# Fitting a nanobody to a Burkholderia LprI family protein

The site on this Burkholderia protein, a member of the LprI family of lysozyme inhibitors, poses a problem of mixed chemistry. Its helices display leucine and tryptophan side chains close to aspartates and arginines. A binder has to cover the greasy groups while giving the charged ones partners that make up for the water they lose.

Target sequence: MEAVRRCVLDQQLQQIDSAYRSLARKLRQRNPDAAAQLAKSQTGWAGFAGDTCDYVKTTNPQQMIPSDAWLNCWVDFSRARGRILKKWEAQLTQPN

Starting nanobody: EVQLVESGGGLVQAGGSLRLSCVASGITISNRYMAWYRQPPGNERDWVATIYDSSTNYADSVKGRFTVSRDNAKNTLYLQMNSLEPEDTATYYCWDQRDYIWGQGTLVTVSS

In silico complex, binder last:
């Protein structure tokens, strides 16, 4: 169970890193101030997700092994972040 | 201020070994989800290994040759690299999930 959840999180974090780098590269070419704002957003997201998932691990509302609760929480946050990063990149490249 | 500083890279012959270090300041790394990545010359950055608590995971290309570990007393993450191959040539980066912080990288060159 933990090994499967760990693999899923590893994959999601790799996908986020790829999506973030792709968006950041395009922003640096178009609007360097927005690229700096994206960097702050990424750090803020990670801090918020980390605090939230620490809370979930502690309260453990589904009565799981605490490390599994933490992993599930991070997988959920990571999937959502990956989707929004890809959405923002798509919006940059859409023709008017 | 949070910083990750990698060191231990250099030139090594194929079949050799290196131990990379990533010293953290501004955070305590115990029990954190951290990773090593590498960027081969002219290529995209690739994942190498992760550690969370006592659990580790590795890319297929390095399994059995690389070992990630940490020393909580020194606040340092390590990557032990054995049986190095020319394809392992890259700049190696330490990454901290919680603060989304990267180090500046350390270059490993493996000659045939």
């Amino acid at each position: 169970m933990e090994a499967v959840r760990r693999c899923v999180l590893d994959q999601q974090l790799q996908q986020i890193d790829s999506a973030y780098r792709s968006l950041a590269r395009k922003l640096r070419q178009r609007n360097p101030d927005a690229a700096a704002q994206l960097a702050k957003s990424q750090t803020g997201w990670a801090g918020f997700a980390g605090d939230t998932c620490d809370y979930v691990k502690t309260t453990n509302p589904q009565q799981m092994i605490p490390s599994d609760a933490w992993l599930n929480c991070w997988v959920d946050f990571s999937r959502a972040r990956g989707r929004i990063l890809k959405k923002w990149e798509a919006q940059l490249t859409q023709p008017n | 201020e949070v910083q990750l500083v990698e060191s231990g890279g250099g030139l090594v012959q194929a079949g050799g070994s290196l131990r990379l270090s990533c010293v953290a300041s501004g955070i305590t790394i115990s029990n954190r989800y951290m990773a090593w990545y590498r960027q081969p010359p002219g290529n995209e950055r690739d994942w190498v290994a992760t550690i969370y608590d006592s659990s580790t995971n590795y890319a297929d290309s390095v399994k059995g040759r690389f070992t990630v570990s940490r020393d909580n007393a020194k606040n340092t993450l390590y990557l032990q690299m054995n049986s190095l191959e020319p394809e392992d040539t890259a700049t190696y980066y330490c990454w901290d999930q919680r603060d989304y912080i990267w180090g500046q990288g350390t270059l490993v060159t493996v000659s045939s």

Residues are numbered sequentially along each chain, not by an antibody scheme. All structures and outcomes here are computed, so every change in binding is a prediction rather than a measurement.

In the starting model, the nanobody's Tyr33 in CDR1, Tyr52 in CDR2, and Trp95 and Gln97 in CDR3 share a hydrophobic patch formed by the target's Leu9, Leu13, Trp70 and Trp74. CDR2 hydrogen bonds to the target's Arg6 and Asp10, while framework residues meet the target's Gln14, Asp17 and Arg21. Each trial edits the best design so far, called the reference, and is compared with it.

## 1. Glutamine 97 to leucine

Changing glutamine 97 to leucine in CDR3 is predicted to boost binding greatly. The glutamine lies against the target's Leu13 and Trp74, and the leucine keeps the same neighbors. The likely advantage is that a hydrocarbon of similar size now covers them in place of a polar amide, which is costly to strip of water.

The gain comes even though the binder's Arg45 loses its salt bridge to the target's Asp17, and the binder's Thr50 loses side-chain hydrogen bonds to the target's Arg6 and Asp10. The Leu97 design becomes the reference.

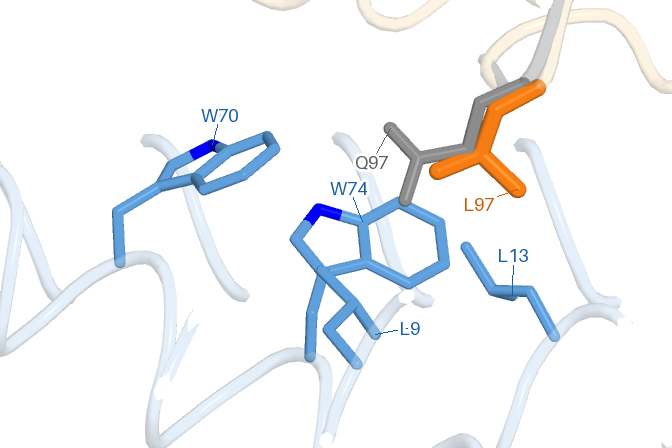
Glutamine 97 to leucine beside the target's Leu9, Leu13, Trp70 and Trp74, with the old side chain in gray, the new one in orange and target residues in blue. In every panel, a dashed line is a polar contact in that particular model; the text counts only contacts that most of the models share.

## 2. Serine 54 to glycine

With serine 54 changed to glycine in CDR2, predicted affinity is essentially unchanged. Neither residue makes a lasting contact with the target, so there is little to gain or lose locally. Elsewhere, the binder's Tyr100 drops a hydrogen bond to the target's Gln42 at no evident cost. The reference keeps serine.

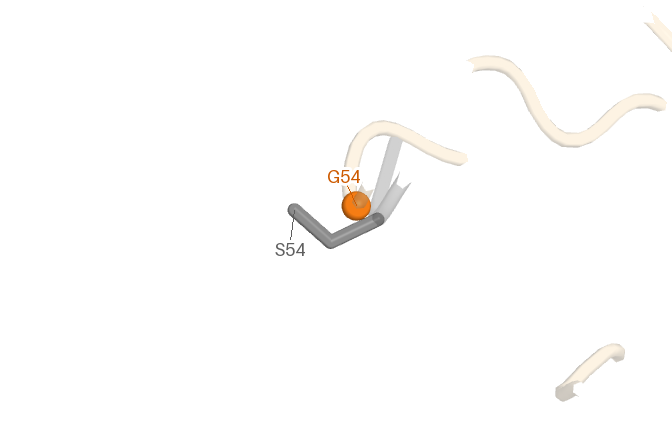
Serine 54 to glycine, with no target residue near enough to be drawn.

## 3. Aspartate 99 to serine and tyrosine 100 to leucine

Two CDR3 edits, aspartate 99 to serine and tyrosine 100 to leucine, together score far below the reference. Position 99 only grazes the target's Thr43 with either side chain. Tyr100, by contrast, hydrogen bonds to the target's Asp17 and Gln42 and rests against its Tyr20, Gln42, Trp45 and Ala46. Leucine, shorter and without a hydroxyl, retains only the packing on Gln42 and Ala46.

In CDR2, backbone hydrogen bonds to the target's Arg6 also disappear, while Thr50 regains its bond to the target's Asp10. The missing tyrosine is the more obvious suspect, but the paired edits cannot be separated, and neither is kept.

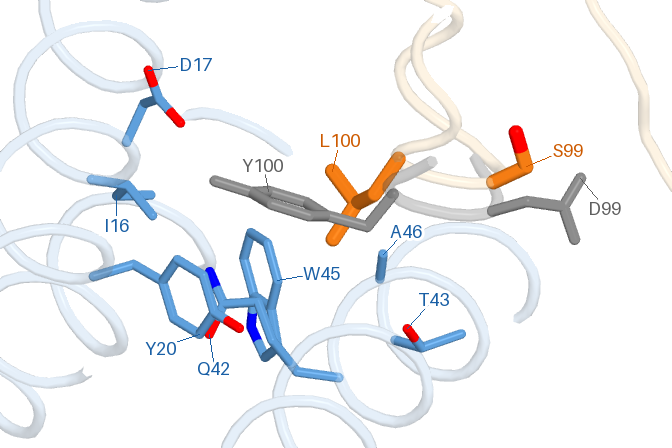
Tyrosine 100 to leucine and aspartate 99 to serine, with target residues including Asp17, Tyr20, Gln42, Thr43 and Ala46.

## 4. Arginine 98 to leucine and tyrosine 100 to phenylalanine

Replacing arginine 98 with leucine and tyrosine 100 with phenylalanine, both in CDR3, is predicted to diminish binding sharply. The variant cannot be placed reliably on the target, so only the old contacts offer clues.

In the reference, Arg98 forms a salt bridge with the target's Asp51, lies against its Gly50 and hydrogen bonds to the backbone of its Gly47. Leucine can supply neither the charge nor the hydrogen bond, and phenylalanine lacks the hydroxyl of Tyr100. Either loss could be responsible, and both edits are discarded.

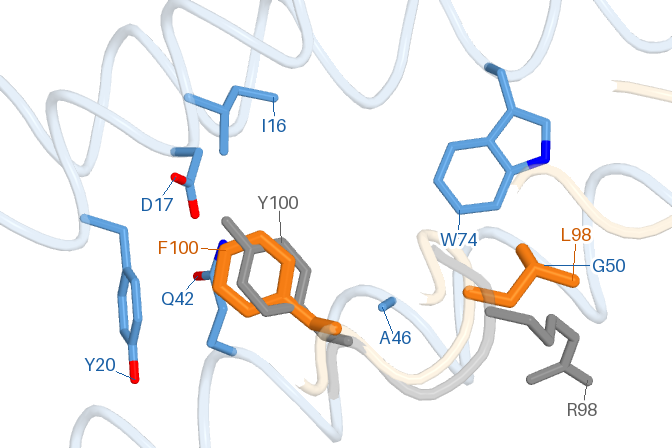
Arginine 98 to leucine and tyrosine 100 to phenylalanine, laid onto the earlier design's pose near the target's Asp17, Tyr20, Gln42, Gly50 and Trp74.

## 5. Isoleucine 51 to leucine

The edit of isoleucine 51 to leucine in CDR2 scores about level with the reference. These isomers have similar size and hydrophobicity, and each merely brushes the target's Arg6. The interface has little to tell them apart by, and isoleucine stays.

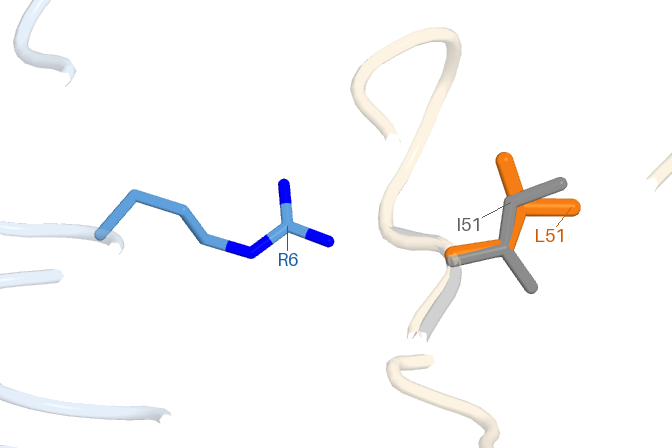
Isoleucine 51 to leucine near the target's Arg6.

## 6. Tyrosine 52 to lysine and leucine 97 to tyrosine

Predicted affinity is much lower when tyrosine 52 becomes lysine in CDR2 and leucine 97 becomes tyrosine in CDR3. No dependable bound arrangement emerges.

In the reference, Tyr52 leans on the target's Trp70, and Leu97 covers the target's Leu13 and Trp74. Lysine may bring an unwelcome positive charge near the target's Arg6, while tyrosine may be too bulky for the space that leucine fills. The trial does not distinguish these possibilities, and the reference stands.

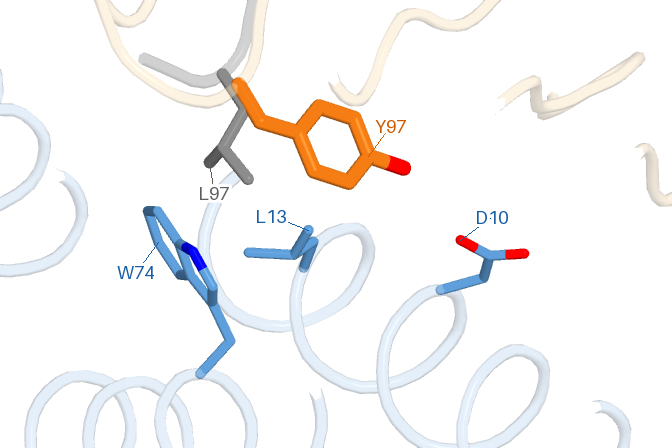
Leucine 97 to tyrosine beside the target's Asp10, Leu13 and Trp74.

## 7. Isoleucine 51 to threonine and aspartate 99 to glutamate

Combining isoleucine 51 to threonine in CDR2 with aspartate 99 to glutamate in CDR3 scores above the reference. Before and after, position 51 only skims the target's Arg6 and position 99 the target's Thr43.

The differences lie elsewhere. The binder's Arg45 recovers its salt bridge to the target's Asp17, but Tyr100 loses its hydrogen bond to that aspartate and its packing on the target's Tyr20. The binder's Ser55 also gives up a side-chain bond to the target's Arg6. These mixed shifts do not clearly explain the gain, and neither edit can be credited alone. Both enter the new reference.

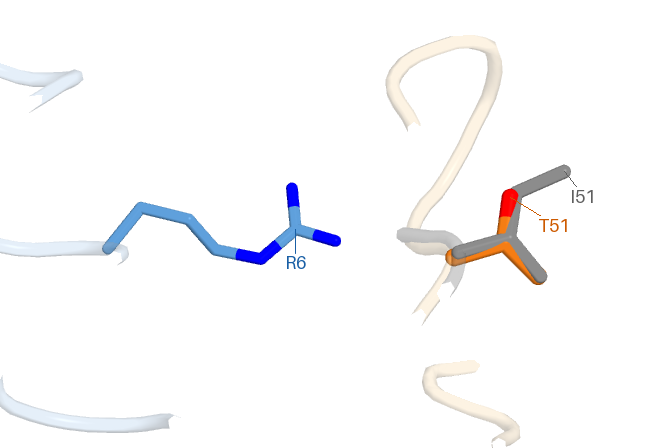
Isoleucine 51 to threonine near the target's Arg6.

## 8. Threonine 56 to glutamate

Changing threonine 56 to glutamate in CDR2 is predicted to diminish binding. A negative charge near the target's Arg6 might look useful, but glutamate forms no salt bridge and, like threonine, hardly reaches the arginine. The contacts leave the decline unexplained, and threonine is retained.

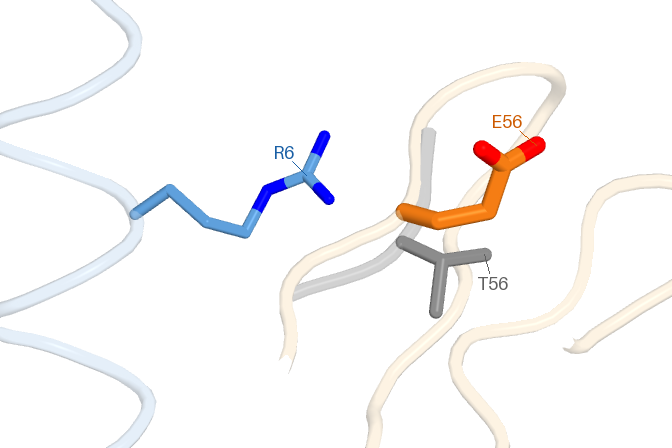
Threonine 56 to glutamate near the target's Arg6.

## 9. Serine 55 to tyrosine

The variant with serine 55 changed to tyrosine in CDR2 has lower predicted affinity. The backbone of Ser55 hydrogen bonds to the target's Arg6. Tyrosine packs against the arginine instead, and the backbone bond from the binder's Thr50 to Arg6 goes too.

The binder's Tyr52 gains contact with Arg6, and its Thr50 and Tyr100 gain hydrogen bonds to the target's Asp10 and Asp17, respectively, though its Arg45 loses the bridge to Asp17. A plausible reading is that the added contacts do not repay the disturbed hold of the loop's backbone on Arg6. Serine stays.

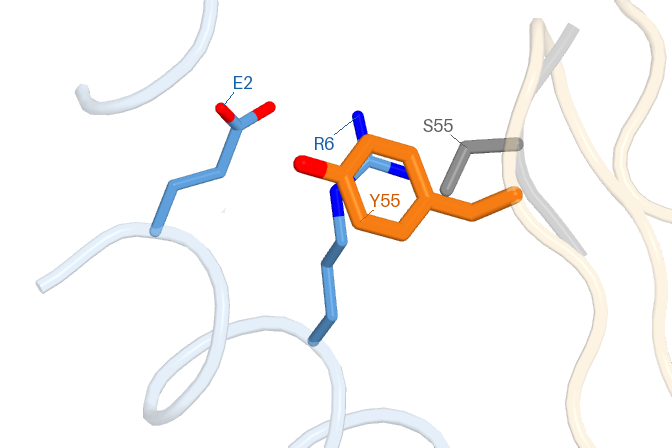
Serine 55 to tyrosine beside the target's Glu2 and Arg6.

## 10. Asparagine 57 to serine and leucine 97 to phenylalanine

Asparagine 57 to serine in CDR2, paired with leucine 97 to phenylalanine in CDR3, scores far below the reference. The model leaves the variant's position on the target uncertain.

The binder's Asn57 normally touches the target's Arg6 and hydrogen bonds to its Asp10, which the shorter serine may not reach. Phenylalanine may crowd the target's Leu13 and Trp74. This is the second poor result with a ring at position 97, but each ring comes with another edit, so the case against them is circumstantial. Neither edit is carried forward.

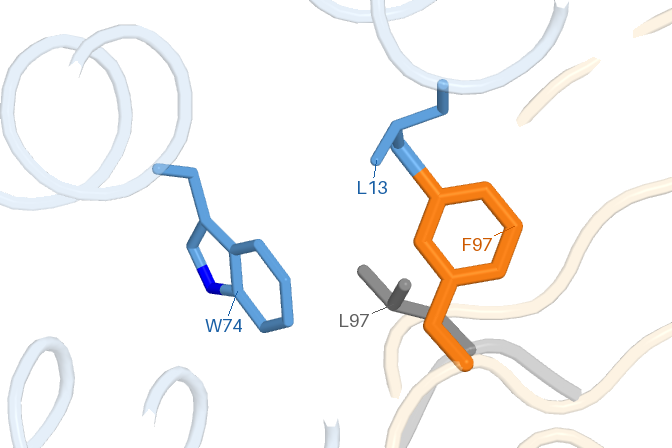
Leucine 97 to phenylalanine beside the target's Leu13 and Trp74.

## 11. Tyrosine 52 to valine and serine 55 to glycine

Editing tyrosine 52 to valine and serine 55 to glycine, both in CDR2, leaves predicted binding about where it was. Position 52 trades contact with the target's Trp70 for contact with its Arg6. Glycine scarcely meets Arg6, and the backbone hydrogen bonds to it from binder positions 50 and 55 are lost.

Meanwhile, the binder's Thr50 and Ser54 gain hydrogen bonds to the target's Asp10 and Glu2, respectively. A level result could mean two neutral edits or two that cancel. The reference is unchanged.

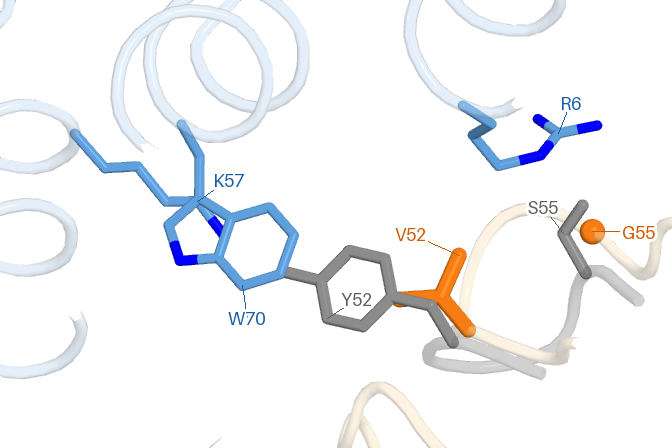
Tyrosine 52 to valine and serine 55 to glycine near the target's Arg6, Lys57 and Trp70.

## 12. Tyrosine 52 to valine

On its own, tyrosine 52 to valine is predicted to boost binding. Where tyrosine contacts only the target's Trp70, valine nestles among its Met1, Arg6 and Trp70, suggesting that a compact nonpolar group fits this corner better.

The binder's Ser55 regains its side-chain bond to Arg6. Tyr100 again reaches the target's Asp17 and Tyr20, while the binder's Arg45 lets go of Asp17. Comparison with trial 11 suggests that glycine 55 cancels the benefit of valine, perhaps by loosening the loop around Arg6. The Val52 design becomes the reference.

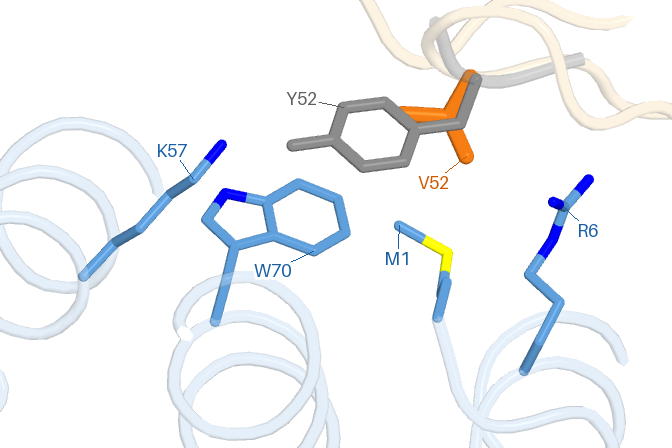
Tyrosine 52 to valine among the target's Met1, Arg6, Lys57 and Trp70.

## 13. Threonine 51 to tyrosine

Predicted affinity is far lower after changing threonine 51 to tyrosine in CDR2. Threonine makes only glancing contact with the target's Arg6, and tyrosine makes no persistent target contact at all. Yet the binder's Thr50 loses its backbone bond to Arg6, and its Asn57 no longer packs there.

Since isoleucine, leucine and threonine are all accommodated, the large ring probably distorts the loop that positions these neighbors. The edit is dropped.

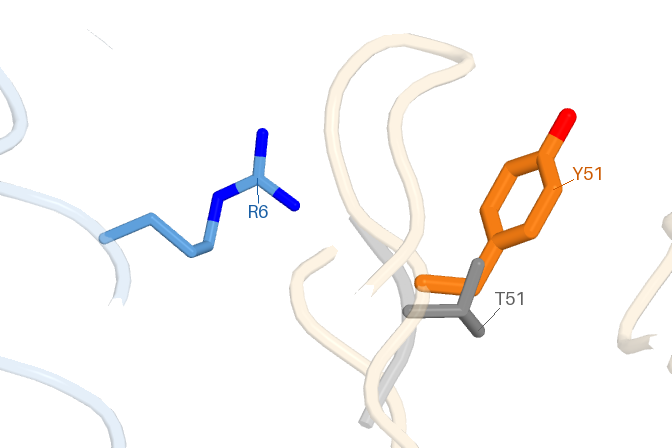
Threonine 51 to tyrosine near the target's Arg6.

## 14. Valine 52 to aspartate

The change of valine 52 to aspartate in CDR2 scores far below the reference. Aspartate does form a salt bridge with the target's Arg6, and the binder's Tyr33 gains packing and a hydrogen bond there. However, valine's packing against the target's Met1, Arg6 and Trp70 is gone.

The ion pair probably cannot repay both that loss and the cost of placing a carboxylate in a largely nonpolar corner. The reference keeps valine.

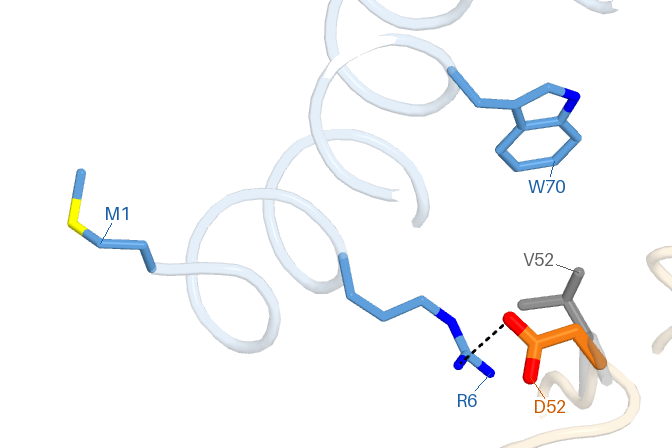
Valine 52 to aspartate among the target's Met1, Arg6 and Trp70.

## 15. Tyrosine 33 to phenylalanine

Converting tyrosine 33 to phenylalanine in CDR1 is predicted to diminish binding greatly. The ring still covers the target's Leu9, Leu13 and Trp70, and now also touches its Arg6, but the hydrogen bond to the target's Asp10 disappears.

Because only a hydroxyl is removed, that bond is the likely cause: a carboxylate sheltered by an interface needs donors in place of water. Tyrosine is retained.

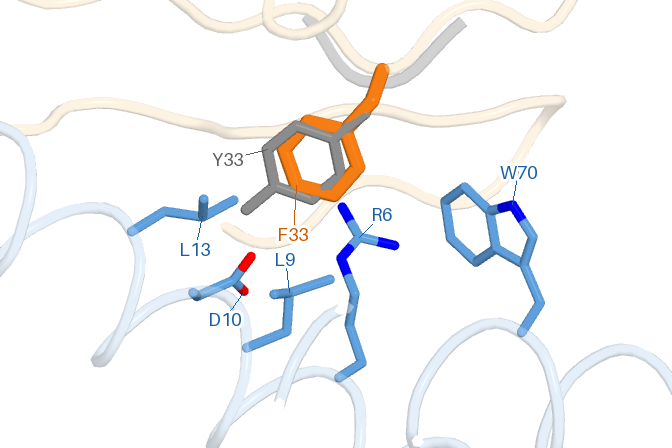
Tyrosine 33 to phenylalanine beside the target's Arg6, Leu9, Asp10, Leu13 and Trp70.

## 16. Tyrosine 100 to isoleucine

With tyrosine 100 changed to isoleucine in CDR3, predicted affinity is much lower, and the model finds no trustworthy binding position. Isoleucine cannot reproduce the hydrogen bonds to the target's Asp17 and Gln42, and it lacks the broad ring that lies against the target's Tyr20, Trp45 and Ala46.

This single edit shows that losing Tyr100 can be enough to spoil the predicted complex, consistent with trials 3 and 4, though it does not separate ring from hydroxyl. The edit is not kept.

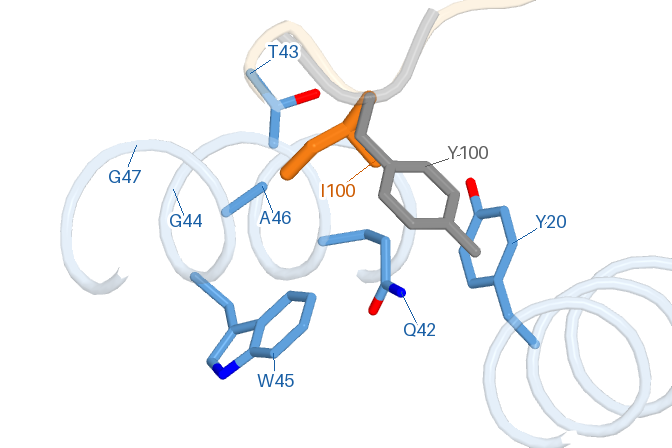
Tyrosine 100 to isoleucine, laid onto the earlier design's pose near target residues including Tyr20, Gln42, Trp45 and Ala46.

## What this target wants from a binder

The best design is the reference from trial 12, carrying isoleucine 51 to threonine, tyrosine 52 to valine, glutamine 97 to leucine and aspartate 99 to glutamate. It scores far above the starting nanobody, and its interface is modelled with confidence.

Final nanobody: EVQLVESGGGLVQAGGSLRLSCVASGITISNRYMAWYRQPPGNERDWVATTVDSSTNYADSVKGRFTVSRDNAKNTLYLQMNSLEPEDTATYYCWDLREYIWGQGTLVTVSS

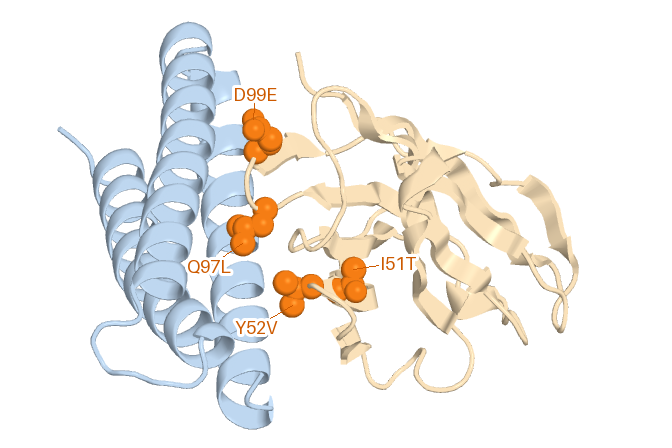
The whole final complex, with the target in pale blue, the binder in pale orange and the side chains that differ from the start as orange spheres.

The predictions favor modestly sized aliphatic side chains on the hydrophobic patch: Leu97 against the target's Leu13 and Trp74, and Val52 against its Met1, Arg6 and Trp70. They also favor tyrosines at binder positions 33 and 100, where a ring packs while a hydroxyl finds a polar partner, the target's Asp10 for the former and its Asp17 and Gln42 for the latter.

Around the target's Arg6 and Asp10, the models favor keeping the binder's small polar Thr50, Ser55 and Asn57, supported by a residue of limited bulk at position 51. The binder's Arg98 pairs with the target's Asp51 and Asp54, and its Glu44 with the target's Arg21. These look worth preserving, although Thr50, Asn57, Arg98 and Glu44 are never tested in isolation.

The predictions argue against aspartate at binder position 52, glutamate at 56, tyrosine at 51 or 55 and, less certainly, glycine at 55 or a ring at 97. Overall, they favor a close nonpolar fit that keeps the tyrosine and CDR2 hydrogen bonds over added bulk or charge.